# Nanobody variants against a bacterial DUF2200 domain-containing protein

The target, a bacterial DUF2200 domain-containing protein: MRQSVFDMKFAKIYPALVQKAERKGRIRAEVDEITAWLTGYSFTQIEEALSSDITYGDFLSNAPAYNSRAELIKGKVCGVQVETIEDPLMKRVRQLDKLVDELAKGKSLEEIKR

The starting nanobody, numbered sequentially and not by an antibody scheme: QWQLVESGGGLVQAGGSLRLSCTASGFSIKYRRMGWYRQTAGNEREWVALIGSFGLTNYADSVKGRFTISRDNAKNTVYLQMNSLKPEDTAVYYCTASPSNFGRGQASLYWGQGTPVTVSS

The two are predicted to dock like this:
Amino acid sequence: MRQSVFDMKFAKIYPALVQKAERKGRIRAEVDEITAWLTGYSFTQIEEALSSDITYGDFLSNAPAYNSRAELIKGKVCGVQVETIEDPLMKRVRQLDKLVDELAKGKSLEEIKR
Amino acid sequence: QWQLVESGGGLVQAGGSLRLSCTASGFSIKYRRMGWYRQTAGNEREWVALIGSFGLTNYADSVKGRFTISRDNAKNTVYLQMNSLKPEDTAVYYCTASPSNFGRGQASLYWGQGTPVTVSS
Repeated sequence: MRQSVFDMKFAKIYPALVQKAERKGRIRAEVDEITAWLTGYSFTQIEEALSSDITYGDFLSNAPAYNSRAELIKGKVCGVQVETIEDPLMKRVRQLDKLVDELAKGKSLEEIKR
Repeated sequence: QWQLVESGGGLVQAGGSLRLSCTASGFSIKYRRMGWYRQTAGNEREWVALIGSFGLTNYADSVKGRFTISRDNAKNTVYLQMNSLKPEDTAVYYCTASPSNFGRGQASLYWGQGTPVTVSS
């Protein structure tokens, strides 16, 4: 049985995203900021999610005000062109992946937040 | 204004242990990757240990298994437990914190004053 990314706990996935950015000299607060921009969660809500057993799929699907400007997120991450993804939830996964990748590659928060 | 203040350095015999502390003021370490570097006379600073904001650690090969980095965010402090010390570990040890929004590279790390460690034979 394959385990999908949607069934993994948010508390296991989010530290890995932060670590990717930290390895390139960025800080957790910047990952929190792009996540809040993308999903509509507040910093407090992100912390609450980290302290819970919520899955990554539920975190993304339950986003209170997922940003309509996410459709402007284009380009390759993890071997996939983000804009071509058909499954809406998988697209959200890769949209966040893409923003973290841009942060790790040195883009400013203003450039990242379309 | 911000500060990183190291303590716990000193003279110790080979095979002994020391625990270094680094306390931050003027900013929170909670959201930052913290680290230790060391410098011997006439050489460039070398990386020793790093600890991410969620506690993932990395060590230089020369100290793996002997040194342990840890953090206590409530006390705004990072530690370096140094066991099985060797004369080669003699250096000034510097605490570091990752910068915010300084762009690419390591040139903009926040640095402490350093604490000297001497390991005698």

All structures and binding effects here are computed predictions, not laboratory measurements.

1. The first replacement is F54W, in the binder's CDR2, and predicted binding strength shrinks. Tryptophan keeps the position aromatic but enlarges it. Neither version has a reliable placement on the target, so contacts cannot explain the difference. The starting design remains the reference, the best design so far, on which each round builds.

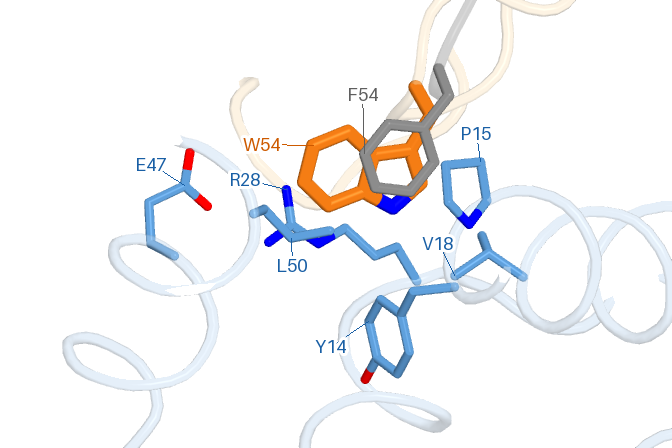
F54W, with the old side chain in gray, the new one in orange, and target residues including P15, V18, R28 and L50 in blue. These views use one predicted model apiece and draw its polar contacts as dashes; the text follows the consensus of the predictions, so the two can differ.

2. From what the model says, Y31W in CDR1 likely diminishes binding. This replacement trades tyrosine's hydroxyl for a broader ring system. The binder's position is again uncertain both before and after, leaving no contacts to interpret, and Y31 stays.

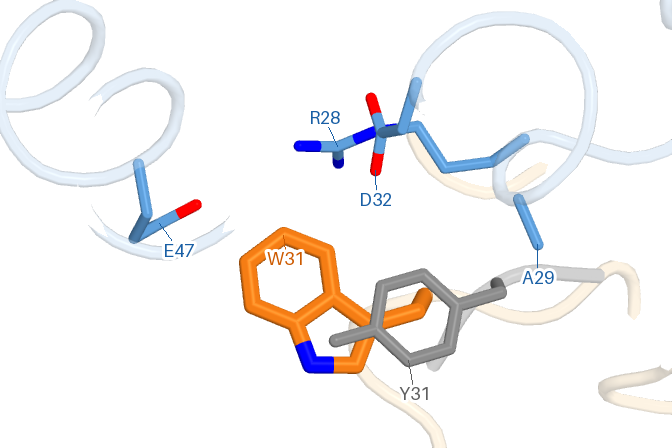
Y31W beside target residues R28, A29, D32 and E47.

3. R33G, in CDR1, is modelled as a probable improvement. The binder now takes a defined position, with its G33 just grazing target E22. Glycine offers almost no contact of its own, so removing the long arginine may simply let this version of the binder settle. R33G enters the reference.

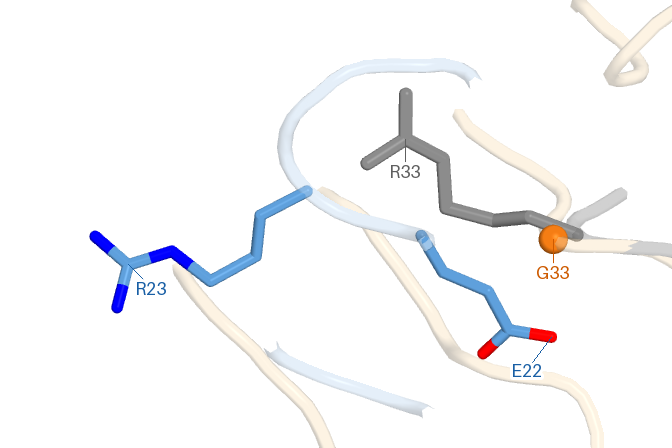
R33G with target residues E22 and R23.

4. Relative to the reference, G52E in CDR2 is predicted to bind far worse. Binder G52 lies lightly against target Q19 and E22, whereas the glutamate variant has no dependable placement. There is probably little room against this target helix, and an acid beside E22 would add charge repulsion. G52 is retained.

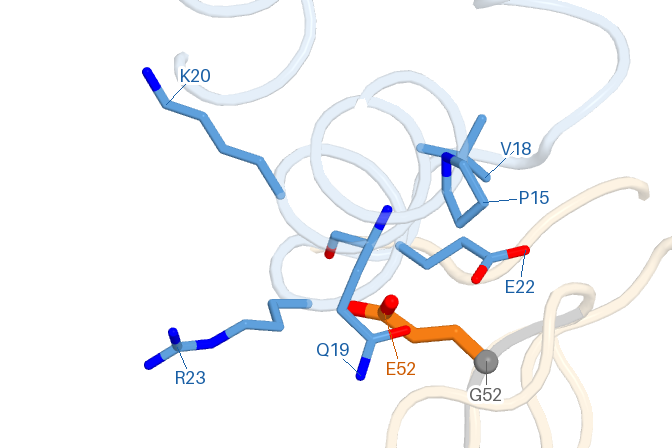
The G52E variant laid onto the earlier design's pose, with target residues including V18, Q19, E22 and R23.

5. For the S98W variant, in CDR3, computed binding strength shrinks sharply. Binder S98 skims the target loop formed by G25, R26 and I27. With tryptophan, the model can no longer place the binder reliably, which suggests that the bulky ring does not fit beside that loop. S98 stays.

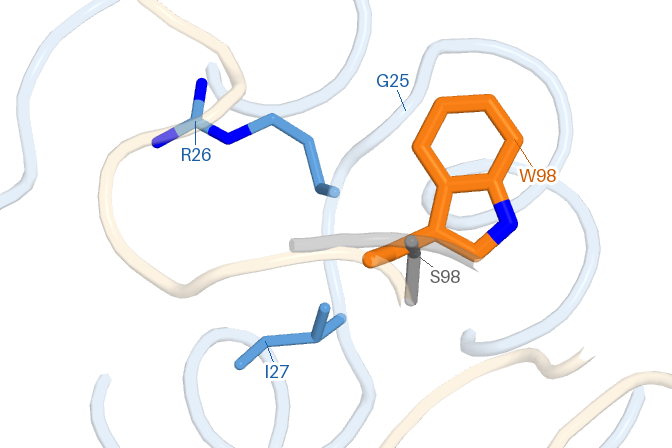
S98W next to target residues G25, R26 and I27.

6. According to the model, P99T in CDR3 likely enhances binding. Threonine, like proline, only brushes target G25 and I27, but its surroundings change. Binder R32 and S100 now pack against target I27, and binder S98 hydrogen-bonds to the backbone of target E22, while binder F102 leaves target A29, E30 and E33. Releasing proline's backbone constraint may let CDR3 rearrange. P99T is carried forward.

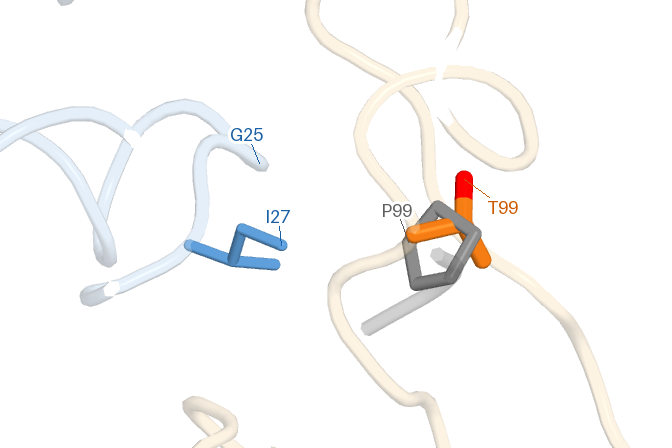
P99T with target residues G25 and I27.

7. G33R/L56T, spanning CDR1 and CDR2, is a probable improvement in the prediction. The restored binder R33 packs against target E22. Binder T56 still rests on target Q19 but lacks leucine's contact with target P15 and the backbone hydrogen bond to Q19. The binder shifts: its K30 forms a salt bridge with target E47, and its Y31 and S53 meet target R28. Meanwhile, binder L50 leaves target R23, and binder S98 loses its hold on target E22 and G25. Both replacements are kept, and neither can take sole credit, but glycine is evidently not required at 33.

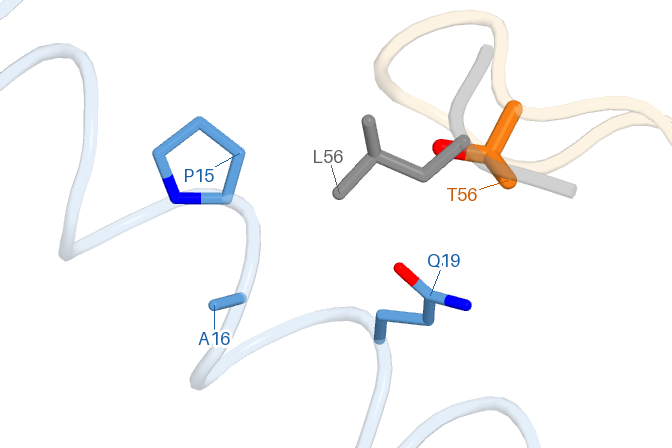
The L56T replacement with target residues P15, A16 and Q19.

8. Compared with the reference, R32Y in CDR1 is expected to bind better. Both side chains lie against target I27, and an aromatic ring plausibly suits that hydrophobic residue better than a charged arginine does. The gain comes despite loss of the salt bridge between binder K30 and target E47. Y32 joins the reference.

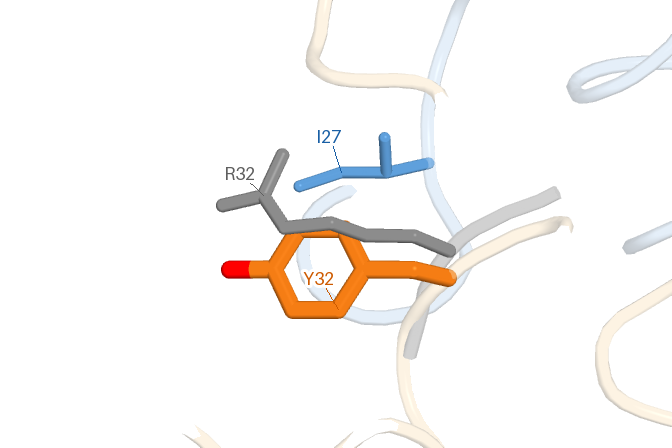
R32Y beside target residue I27.

9. With T99Y, in CDR3, predicted binding strength falls steeply. Threonine grazes target G25 and I27, tyrosine only I27, and the binder moves. Its F102 reaches target L109, but its Y31 leaves target A29 and its N101 loses hydrogen bonds to the backbone of target K24 and G25. The large ring seems to push CDR3 out of register. T99 stays.

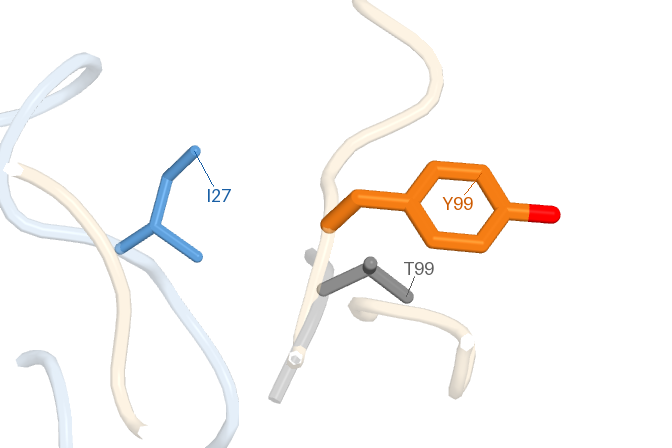
T99Y beside target residue I27.

10. The model indicates that G103D, in CDR3, likely diminishes binding. Glycine sits at the edge of target R26 and G106, while aspartate makes no lasting contact. Binder Y31 and S100 gain hydrogen bonds to target A29 and R26, respectively, but S100 comes off target I27 and binder N101 again loses its bonds to the target backbone. Glycine may permit a loop shape that positions those neighbours, and it is retained.

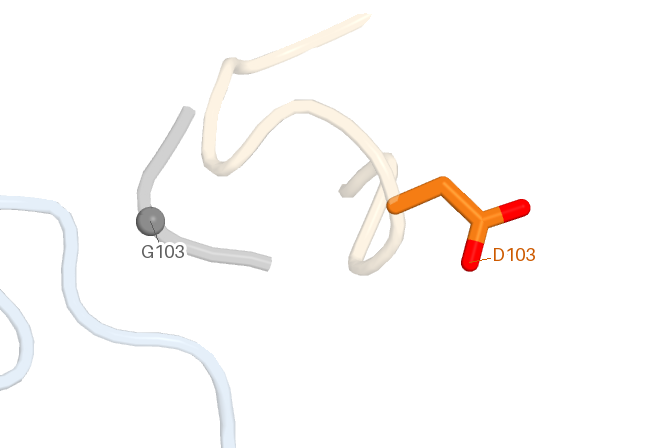
G103D, with the old binder laid onto the new pose and no target residue near enough to draw.

11. N101H, also in CDR3, is computed to be a probable impairment. Asparagine hydrogen-bonds to the backbone of target K24, pairs backbone to backbone with target G25, and packs against that glycine. Histidine holds no stable contact. The compact amide apparently has a reach and geometry that the ring cannot copy, so the reference keeps N101.

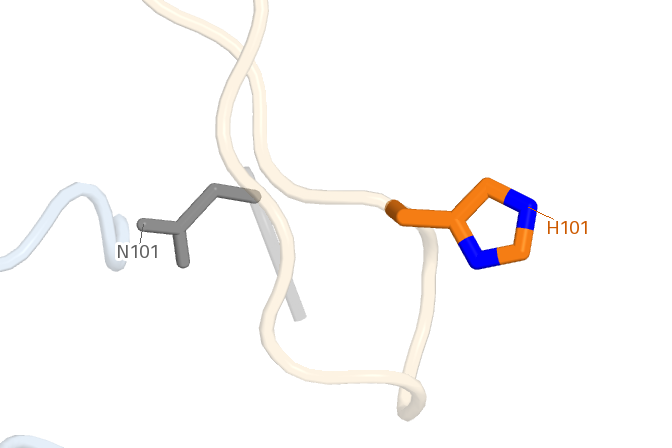
N101H, with the old binder superimposed on the new pose and no target residue within drawing range.

12. Relative to the reference, F54V in CDR2 probably binds worse in the model. Phenylalanine spans target P15, V18, R28 and L50, whereas valine reaches only P15 and V18. Hydrophobic character alone seems insufficient, since the side chain must also cover the patch. With tryptophan also disfavored in round 1, albeit in an uncertain complex, phenylalanine looks well sized. F54 stays.

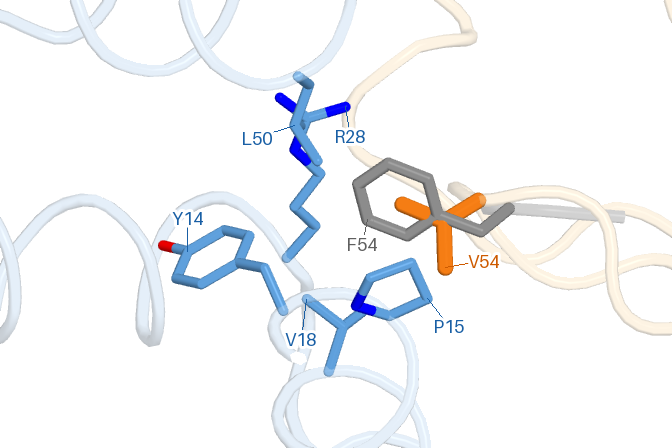
F54V among target residues Y14, P15, V18, R28 and L50.

13. For Y31W, now made in the current reference, predicted binding strength grows. Tryptophan keeps the packing against target R28, though tyrosine's backbone hydrogen bond to R28 and its contact with target A29 disappear. Binder K30 regains its salt bridge with target E47. These exchanges do not clearly explain the gain. The same replacement fares worse in round 2, so the broader ring may help only once the rest of the binder is seated. W31 is carried forward.

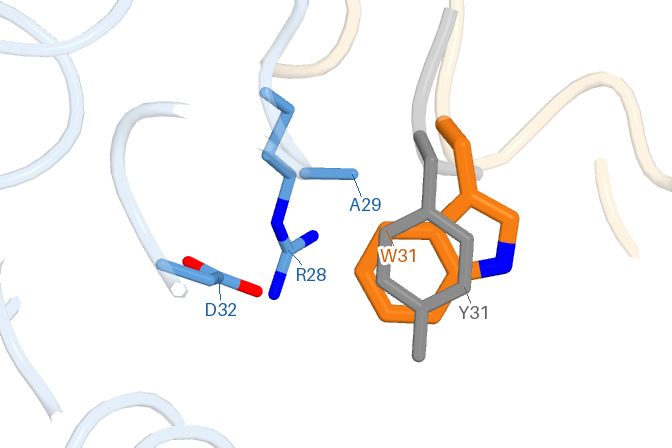
Y31W with target residues R28, A29 and D32.

14. From what the model says, T56L/G103R, in CDR2 and CDR3, likely diminishes binding greatly. Leucine still packs against target Q19 but lacks threonine's hydrogen bond to it. Arginine gives up glycine's light touch on target R26 and G106 and finds no steady partner. Binder S100 leaves target I27, and binder N101 loses its bond to target K24. The resemblance to round 10 suggests a disturbed CDR3, but the two replacements cannot be separated here. Neither is kept.

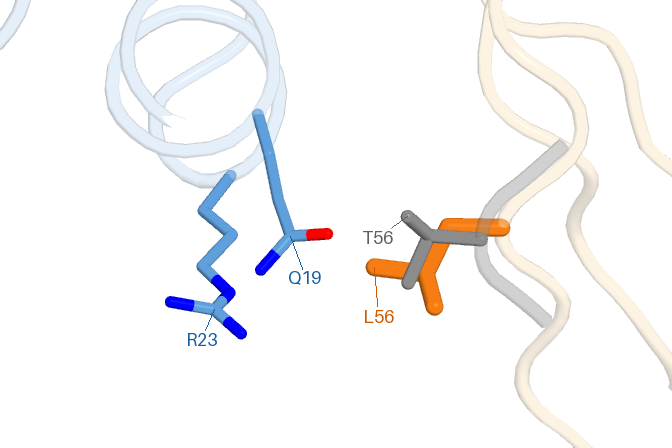
The T56L replacement with target residues Q19 and R23.

15. G52D, in CDR2, is predicted to be a severe impairment. Glycine just meets target E22, and with aspartate the binder's placement becomes uncertain. Although shorter than the glutamate of round 4, this acid probably faces the same crowding and repulsion. The two variants do not distinguish size from charge. G52 remains.

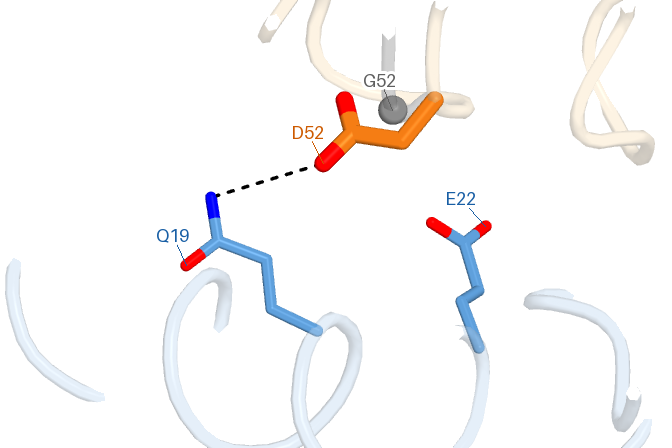
G52D with target residues Q19 and E22.

16. Against the reference, K30Q in CDR1 is expected to bind about the same. Lysine's salt bridge with target E47 gives way to a glancing contact between glutamine and target R28. The bridge thus seems to contribute little, as is common when water competes for charged groups. The reference keeps K30.

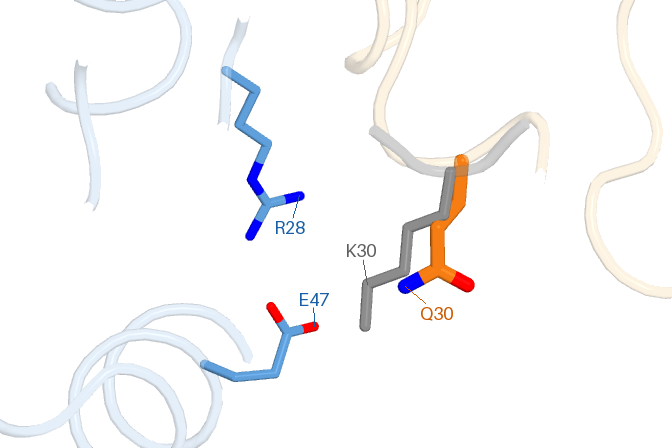
K30Q with target residues R28 and E47.

17. For the T56S variant, in CDR2, modelled binding strength persists at about the same level. Threonine hydrogen-bonds to target Q19 and packs against it, while serine, lacking the methyl group, only brushes it. Close contact with Q19 therefore appears dispensable. The reference keeps T56.

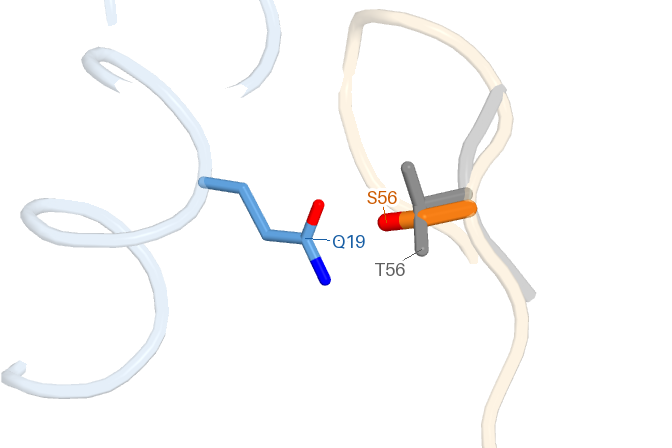
T56S beside target residue Q19.

The best design overall is the reference from round 13. It carries Y31W/R32Y/L56T/P99T, with position 33 back at its original arginine. It is predicted to bind far better than the start, through a confidently modelled interface.

Its sequence: QWQLVESGGGLVQAGGSLRLSCTASGFSIKWYRMGWYRQTAGNEREWVALIGSFGTTNYADSVKGRFTISRDNAKNTVYLQMNSLKPEDTAVYYCTASTSNFGRGQASLYWGQGTPVTVSS

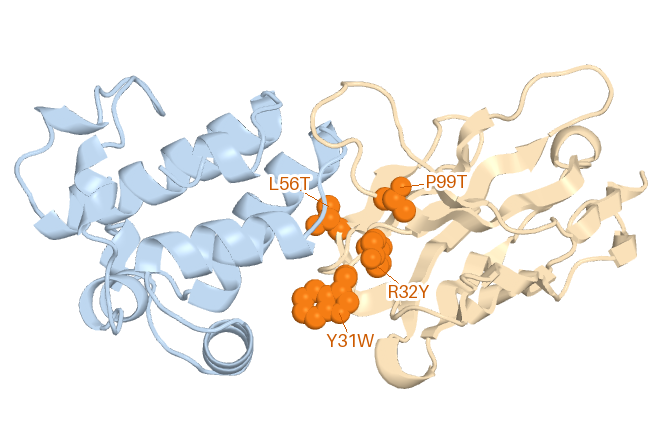
The whole final complex, with the target in pale blue, the binder in pale orange, and side chains that differ from the start as orange spheres.

Against this target, the predictions favor aromatic side chains on the nonpolar patches: binder F54 across target P15, V18, R28 and L50, binder Y32 on target I27 and, once the binder is seated, its W31 against target R28. They also favor a CDR3 that follows the target's backbone, with asparagine at binder 101 bonding to target K24 and G25. Beside it, binder S100 packs against target I27 and hydrogen-bonds to target E30. Binder R33 and S53 both hydrogen-bond to target E22, although no round isolates the value of these bonds.

Residues with little direct contact matter too. The predictions favor glycine at binder 52 and 103, serine at 98 and threonine at 99, probably because these leave room and allow suitable loop shapes. There is more freedom at binder 30, where lysine and glutamine fare alike, and at 56, where threonine and serine do.

The changes to avoid in the binder, by these predictions, are acids at 52, large rings at 98 or 99, charged side chains at 103, histidine at 101, and valine or probably tryptophan at 54.